# Tuning a nanobody against bacterial CheX

The target is the chemotaxis protein CheX: MNQELVIDKTIVSEFINAVKKVLNITAGEDVKDQVSYLEKSAEIPGEISATIDIEGDLRGKVAVSFARDYARTITSKIIGCDESELSEEDVEEGMGEIVNQVTGKVRTDLWNYGYRFNISIPEIINAPISQIQTYEIIPVHIIVFKANKSMFAVQINVQEKNIL

The starting nanobody is: QVQLQESGGGLVQAGGSLRLSCAASGSIPDKFLWTWYRQAPGKQREWVATMFADDDAKYASSVEGRFTLSRDNAKNTVYLQMNSLKPEDTAVYYCNLPQHGGSYWGQGTQVTVSS

The two are predicted to dock like this:
């Protein structure tokens, strides 16, 4: 019964691989997925979140949630400046850039498999991942990643449009 | 099916130490995030530290270097050693073990650090 509500594991794997690749390329961070939860009710670390909507052959919402200090560290590496030079707006833009690049990479990687979808402009929410609104009937995967000095979460609330 | 119980909170002067315990009863999943959170009055709940199943740990920057996680497998218990306590550490500390079908939470233990 619960497995009918879970998206194709290949699509989840593409999101996981995109997170790893994007953080490595943009910020030099090597991250590793640790645990997965299939329900949004899990309490997962994070103080600031970036969300993006997907519409098309895949539809739903993707969110990334960081501890605030980790968000600052990652943003400083993306921009190439000292953390003390960042405004809060800079950190929000860095968060948005990460979720945008992750979903963009998944779109590119799935193109050759026939998937066509659009992604929205990112939205930043000063809240943990548990407070991110999800589409009620679309499966929820929450994946926790370990980074060098922190941890973060990614929520994949996405399904294929042609699933009956 | 896991029940958690926190203990070890109390009143301590700044610079002092406390050790919090979180004891689990029942089955713990093979992969887990055994996590401490804290919540000060009027503030949002804040992540403190997480122990992974491989005994690695990660800490919030506000507590790194001062707080240390450890685990006793025989007692199914995680400990949070809190050293060099500051008034800013005053909060109710909650133990959490996320799992399929929801999270398991303890009742919380009060830590009060006086200046």
């Amino acid at each position: 019964m619960n497995q009918e509500l879970v998206i194709d594991k290949t699509i989840v794997s593409e999101f996981i691989n995109a997170v790893k690749k994007v953080l490595n390329i943009t910020a030099g961070e090597d991250v590793k997925d640790q645990v997965s939860y299939l329900e949004k009710s899990a309490e997962i670390p994070g103080e600031i979140s970036a969300t993006i909507d997907i519409e098309g052959d895949l539809r739903g919402k993707v969110a990334v949630s960081f501890a605030r200090d980790y968000a600052r560290t990652i943003t400083s590496k993306i921009i190439g400046c000292d953390e003390s030079e960042l405004s809060e707006e800079d950190v929000e833009e860095g968060m948005g850039e990460i979720v945008n690049q992750v979903t963009g990479k998944v779109r590119t990687d799935l193109w050759n498999y026939g998937y066509r979808f659009n992604i929205s402009i990112p939205e930043i929410i000063n809240a943990p991942i548990s407070q991110i609104q999800t589409y009620e009937i679309i499966p929820v995967h929450i994946i926790v990643f370990k980074a060098n000095k922190s941890m973060f979460a990614v929520q994949i609330n996405v399904q294929e449009k042609n699933i009956l | 099916q896991v029940q958690l119980q926190e203990s070890g909170g109390g009143l301590v002067q700044a610079g002092g130490s406390l050790r919090l315990s979180c004891a689990a009863s029942g089955s713990i999943p093979d992969k887990f995030l055994w996590t401490w959170y804290r919540q000060a009055p009027g503030k949002q709940r804040e992540w403190v530290a997480t122990m992974f199943a491989d005994d690695d740990a990660k800490y919030a920057s506000s507590v790194e270097g001062r707080f240390t996680l450890s685990r006793d497998n025989a007692k199914n218990t995680v400990y949070l050693q809190m050293n060099s306590l500051k008034p800013e550490d005053t909060a109710v500390y909650y133990c959490n073990l996320p799992q399929h079908g929801g999270s398991y939470w303890g009742q919380g233990t009060q830590v009060t650090v006086s200046s």

The site is mostly strand and loop. CheX offers a hydrophobic patch (Val35, Tyr37, Val144, Met151), with Lys146 and Lys149 on one side and acidic Glu39 and Glu43 on the other. The nanobody meets it with all three CDRs and part of its framework. Numbering runs sequentially along each chain, not by an antibody scheme. Every structure and outcome here comes from computer prediction, with nothing measured at the bench.

## CDR1 and the hydrophobic patch

The first variant puts phenylalanine in place of Leu33, which rests on CheX Val35, Tyr37, Val144 and Met151. It is expected to be a weaker binder than the start. No reliable docking emerges, perhaps because a rigid ring fits this patch poorly.

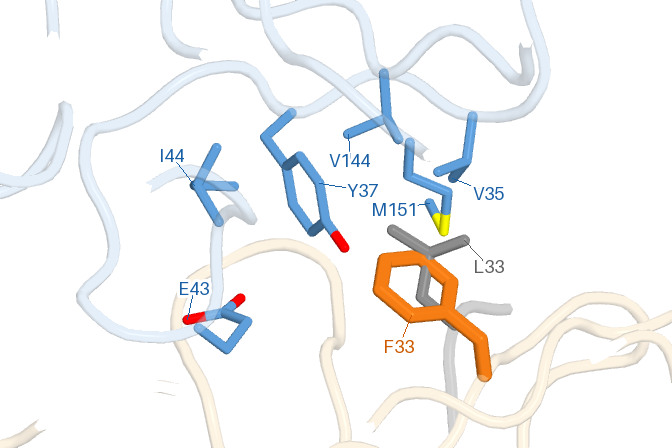
Phenylalanine in place of Leu33 near CheX Val35, Tyr37, Val144 and Met151, with the old side chain gray, the new one orange and target residues blue. Here and below, any dashes link polar atoms that lie close in one sampled model; the text counts only contacts that most of the models share.

Methionine in place of Leu33 addresses the same four residues. This variant is predicted to bind far more tightly and becomes the running best. Met33 itself keeps only CheX Val144, but the pose shifts, bringing binder Gln44 against CheX Pro128. A flexible, unbranched chain may let the whole nanobody settle better.

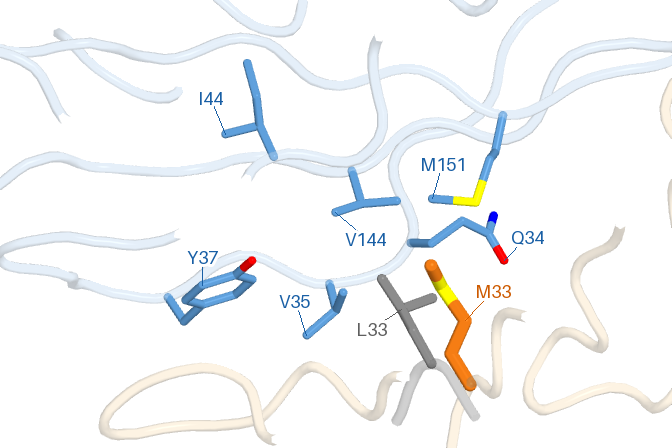
Methionine in place of Leu33, near CheX Val35, Tyr37 and Val144.

## CDR2 and its neighbours

Next come serine in place of Thr50, glutamate in place of Asp54, serine in place of Gly101 and alanine in place of Ser103. Thr50 lies on CheX Met151 and Asp54 pairs with its Lys146, while Gly101 and Ser103 graze the target's Tyr37 to Glu39 stretch. Predicted binding is far weaker than for the running best. The complex is uncertain, and no single swap can be blamed.

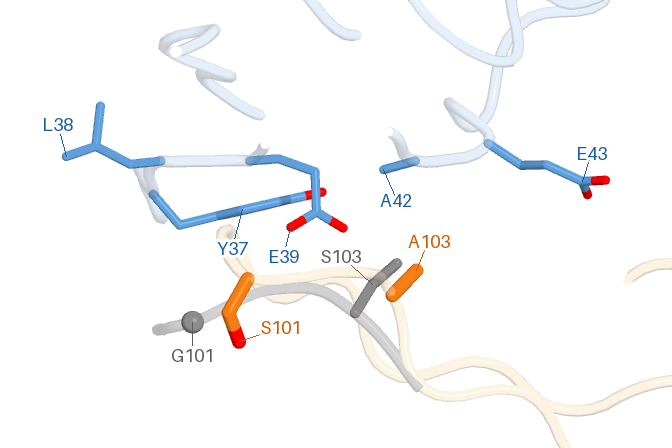
Alanine in place of Ser103 and serine in place of Gly101, overlaid on the earlier pose near CheX Tyr37, Leu38 and Glu39.

Leucine in place of Phe52 removes a ring that sits against CheX Gln34, Lys146 and Met151. The result is expected to be a much weaker binder, with no dependable pose. In this background, the ring may supply packing that CDR2 cannot spare.

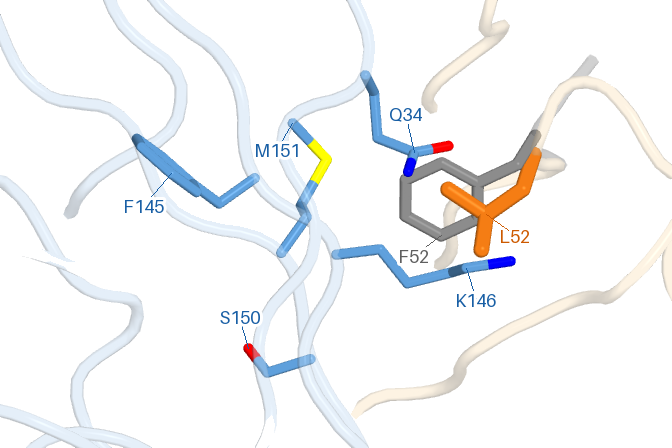
Leucine in place of Phe52, overlaid on the earlier pose near CheX Gln34, Lys146 and Met151.

Another variant combines leucine in place of Phe52 with isoleucine in place of Met33, alanine in place of Thr35 and asparagine in place of Gly101. Met33 touches CheX Val144, Thr35 its Met151, and Gly101 skims its Leu38. The combination is predicted to bind far more weakly and finds no convincing placement. Leu52 alone has that effect, so we learn little about the others.

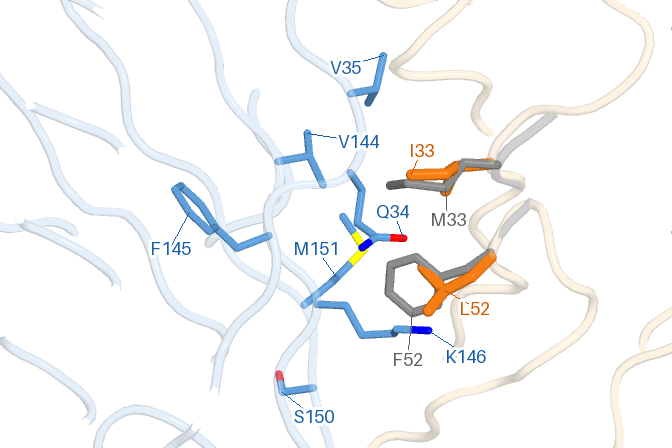
Isoleucine in place of Met33 and leucine in place of Phe52, overlaid on the earlier pose near CheX Val144, Lys146 and Met151.

Leucine in place of Phe52 also appears with leucine in place of Thr35, glutamate in place of Asp54 and histidine in place of Tyr59. The old residues pack against CheX Met151, pair with its Lys146 and, for Tyr59, brush its Lys149. A much weaker binder is expected. The docking is again unresolved, and Leu52 again obscures the other swaps.

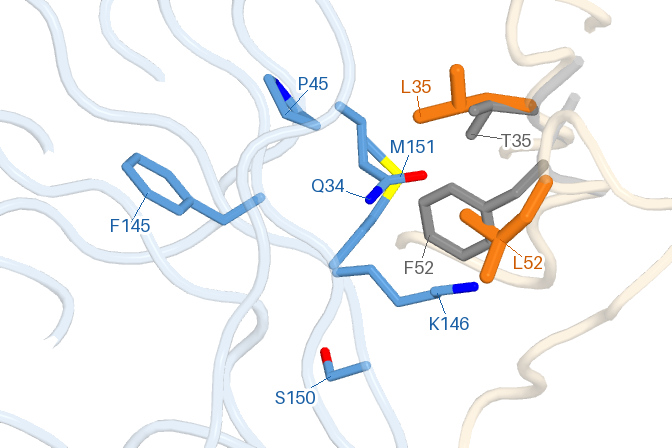
Leucine in place of both Phe52 and Thr35, overlaid on the earlier pose near CheX Lys146 and Met151.

Glutamine in place of Phe52 offers a polar group to CheX Gln34, Lys146 and Met151. This variant is predicted to bind far more weakly. Without a trustworthy pose, I can only infer that an amide does not replace the lost nonpolar surface.

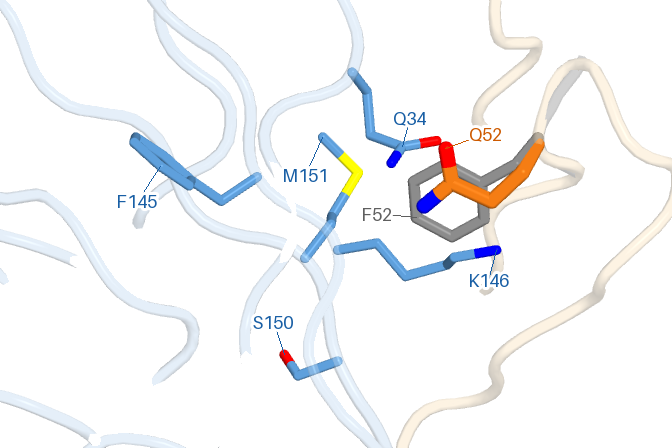
Glutamine in place of Phe52, overlaid on the earlier pose near CheX Gln34, Lys146 and Met151.

## CDR3 by the acidic edge, and position 50

Arginine in place of Gly101 adds a long, positive side chain where the binder only skims CheX Leu38. It is expected to make a far weaker binder, and its placement is unclear. The loop may need glycine's small size or backbone freedom.

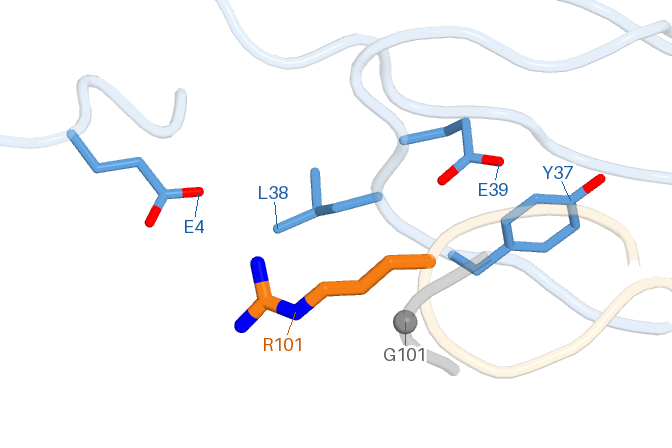
Arginine in place of Gly101, overlaid on the earlier pose near CheX Leu38 and Glu39.

Ser103 lightly touches CheX Tyr37 and Glu39. With arginine in place of Ser103, the nanobody is predicted to bind much more weakly. Arg103 does form a salt bridge with CheX Glu39, and binder Gln99 reaches CheX Val35, but binder Pro98 leaves CheX Tyr37. An exposed charge pair may be poor compensation for disturbed packing.

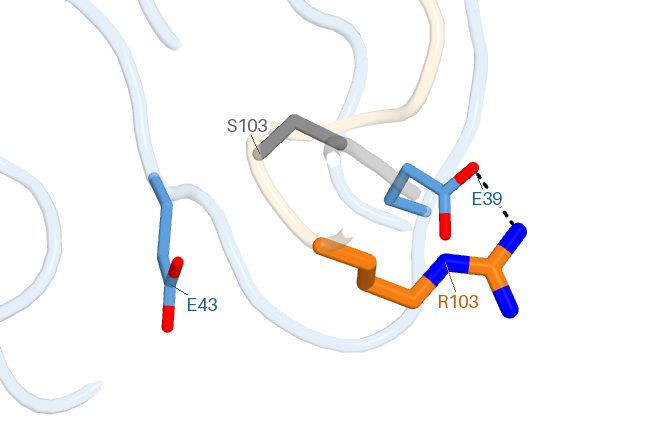
Arginine in place of Ser103, shown in the new pose near CheX Glu39 and Glu43.

Back in CDR2, asparagine in place of Thr50 alters a contact with CheX Met151. The prediction is a far weaker binder with no settled pose. Threonine's methyl group plausibly suits methionine better than an amide does.

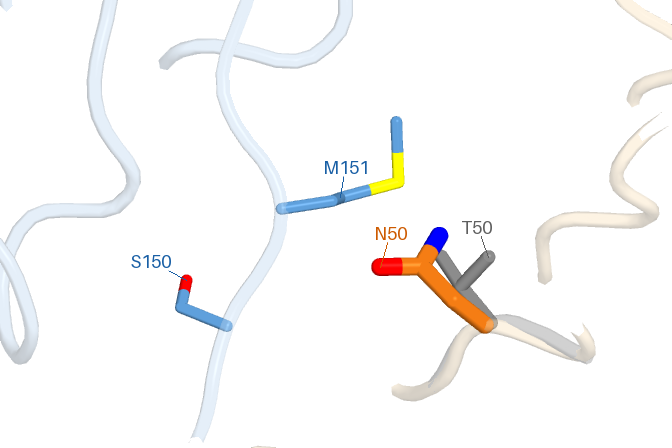
Asparagine in place of Thr50, overlaid on the earlier pose near CheX Ser150 and Met151.

Glutamate in place of Gly101 puts a negative charge at the glancing contact with CheX Leu38. This one is expected to be a weaker binder, and Glu101 finds no lasting partner. Since both charges lose, the trouble may be having a side chain here at all.

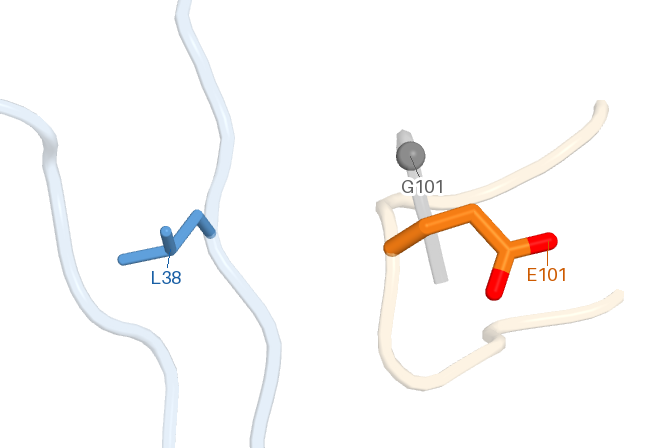
Glutamate in place of Gly101, beside CheX Leu38.

## The Lys146 to Met151 hairpin and CDR3

Now consider phenylalanine in place of Lys58. The lysine lies along CheX Lys146, Asn148, Lys149 and Ser150, and hydrogen bonds to the Asn148 backbone. The variant is predicted to bind far more tightly and takes over as the running best.

Phe58 gives up that bond but reaches CheX Met151 while still covering Lys146, Lys149 and Ser150. The pose shifts, and the binder's own Tyr37 meets CheX Glu43 and Ile44. The likely benefit is a ring lying on the lysines' hydrocarbon stems, with one less positive charge beside them.

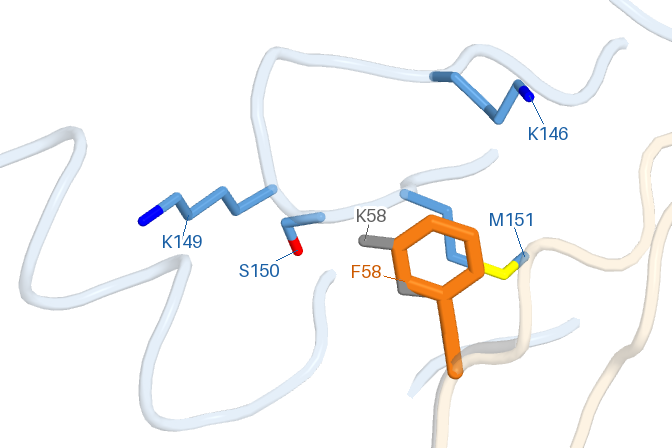
Phenylalanine in place of Lys58, shown in the new pose among CheX Lys146, Lys149, Ser150 and Met151.

On that background come leucine in place of Phe52, valine in place of Ala57, valine in place of Pro98 and aspartate in place of His100. Phe52 now touches CheX Gln34, Val144, Lys146 and Met151, and Pro98 sits on CheX Tyr37. His100 grazes the target's Ser36 to Leu38, and Ala57 has no stable contact. This variant is expected to be a stronger binder, so all four swaps join the running best.

Val98 spans CheX Val35 and Tyr37, and binder Gly101 gains a backbone-to-backbone hydrogen bond with CheX Leu38. Leu52 keeps only CheX Gln34 and Lys146, while Val57 and Asp100 hold nothing steadily. No swap can be credited individually. Leucine may be tolerable at 52 now because Phe58 covers CheX Met151.

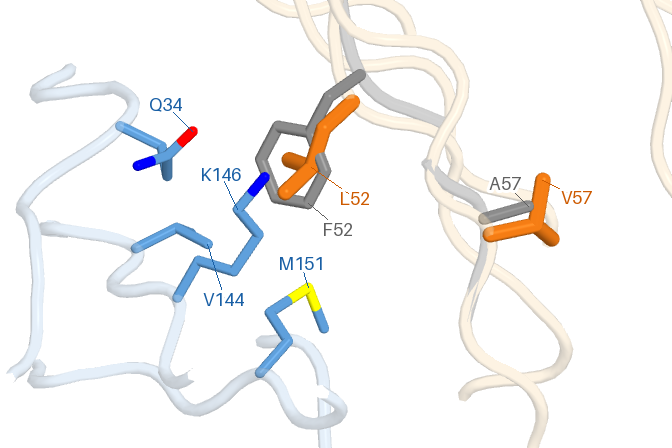
Leucine in place of Phe52 and valine in place of Ala57, near CheX Gln34, Lys146 and Met151.

Glutamine in place of Phe58 takes the ring off CheX Lys146, Lys149, Ser150 and Met151. Binding is predicted to be much weaker. Gln58 retains only Met151, and the CDR3 backbone bond moves from CheX Leu38 to Ser36. Glutamine is neutral too, so phenylalanine's advantage probably involves its broad surface as well as the missing charge.

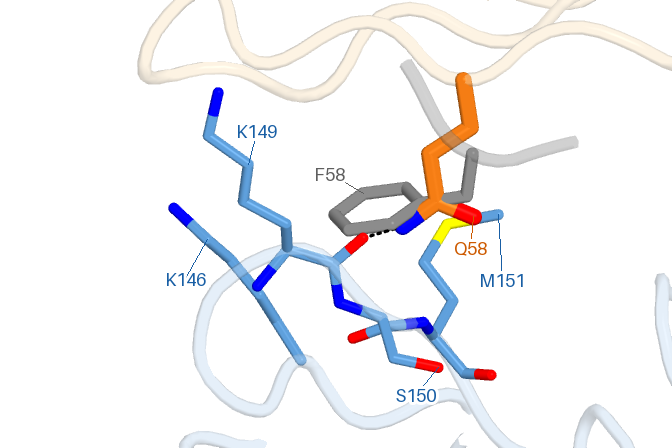
Glutamine in place of Phe58, near CheX Lys146, Lys149 and Met151.

A further variant has isoleucine in place of Leu52, asparagine in place of Asp56, valine in place of Gly101 and arginine in place of Ser103. Leu52 touches CheX Gln34 and Lys146, and Asp56 pairs with that lysine. Gly101 and Ser103 hydrogen bond to CheX Leu38 and Glu39, respectively. It is expected to be a far weaker binder.

Ile52 keeps the same partners, and Arg103 adds bonds, including a salt bridge to CheX Glu39. However, Asn56 loses the charge pairing and Val101 loses the backbone bond. These losses may outweigh the gains, though the swaps cannot be separated.

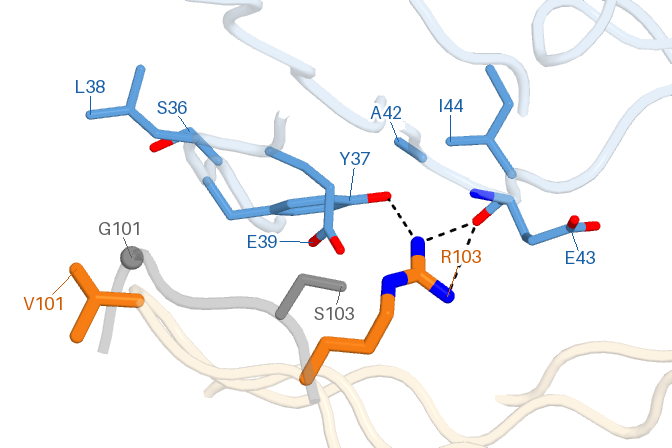
Arginine in place of Ser103 and valine in place of Gly101, near CheX Tyr37, Leu38, Glu39 and Glu43.

## What the CheX surface asks for

The overall best carries Met33, Leu52, Val57, Phe58, Val98 and Asp100. It has a confidently modelled interface and is predicted to bind far more tightly than the start.

Its sequence is: QVQLQESGGGLVQAGGSLRLSCAASGSIPDKFMWTWYRQAPGKQREWVATMLADDDVFYASSVEGRFTLSRDNAKNTVYLQMNSLKPEDTAVYYCNLVQDGGSYWGQGTQVTVSS

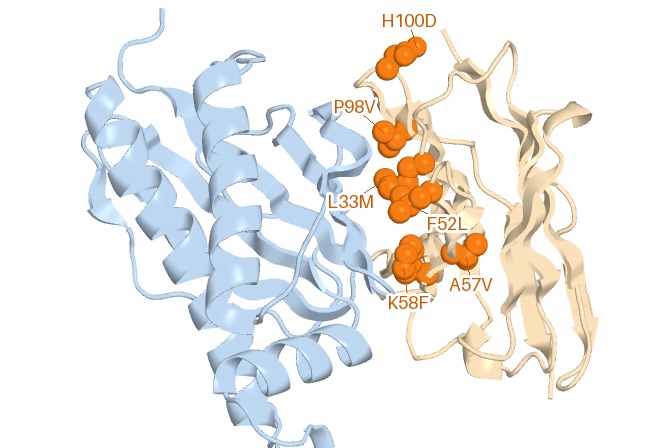
The final complex, with CheX pale blue, the nanobody pale orange and side chains that differ from the start as orange spheres.

The predictions favor flexible methionine at binder position 33, against CheX Val35, Tyr37 and Val144, and an aromatic ring at 58, across CheX Lys146 to Met151. They favor keeping Thr50 on CheX Met151 and a hydrophobic residue at 52, where leucine succeeds only in a design that also has Phe58. In CDR3, they favor glycine at 101 and small, polar serine at 103.

The modelled interface also rests on binder Val98 and Trp47 for packing, Asp54 and Asp56 for pairing with CheX Lys146, and Arg45 for pairing with CheX Glu43, though none is tested alone. The predictions argue against phenylalanine at 33, amides at 50, 52 or 58, charged side chains at 101, and arginine at 103, even when it makes a salt bridge.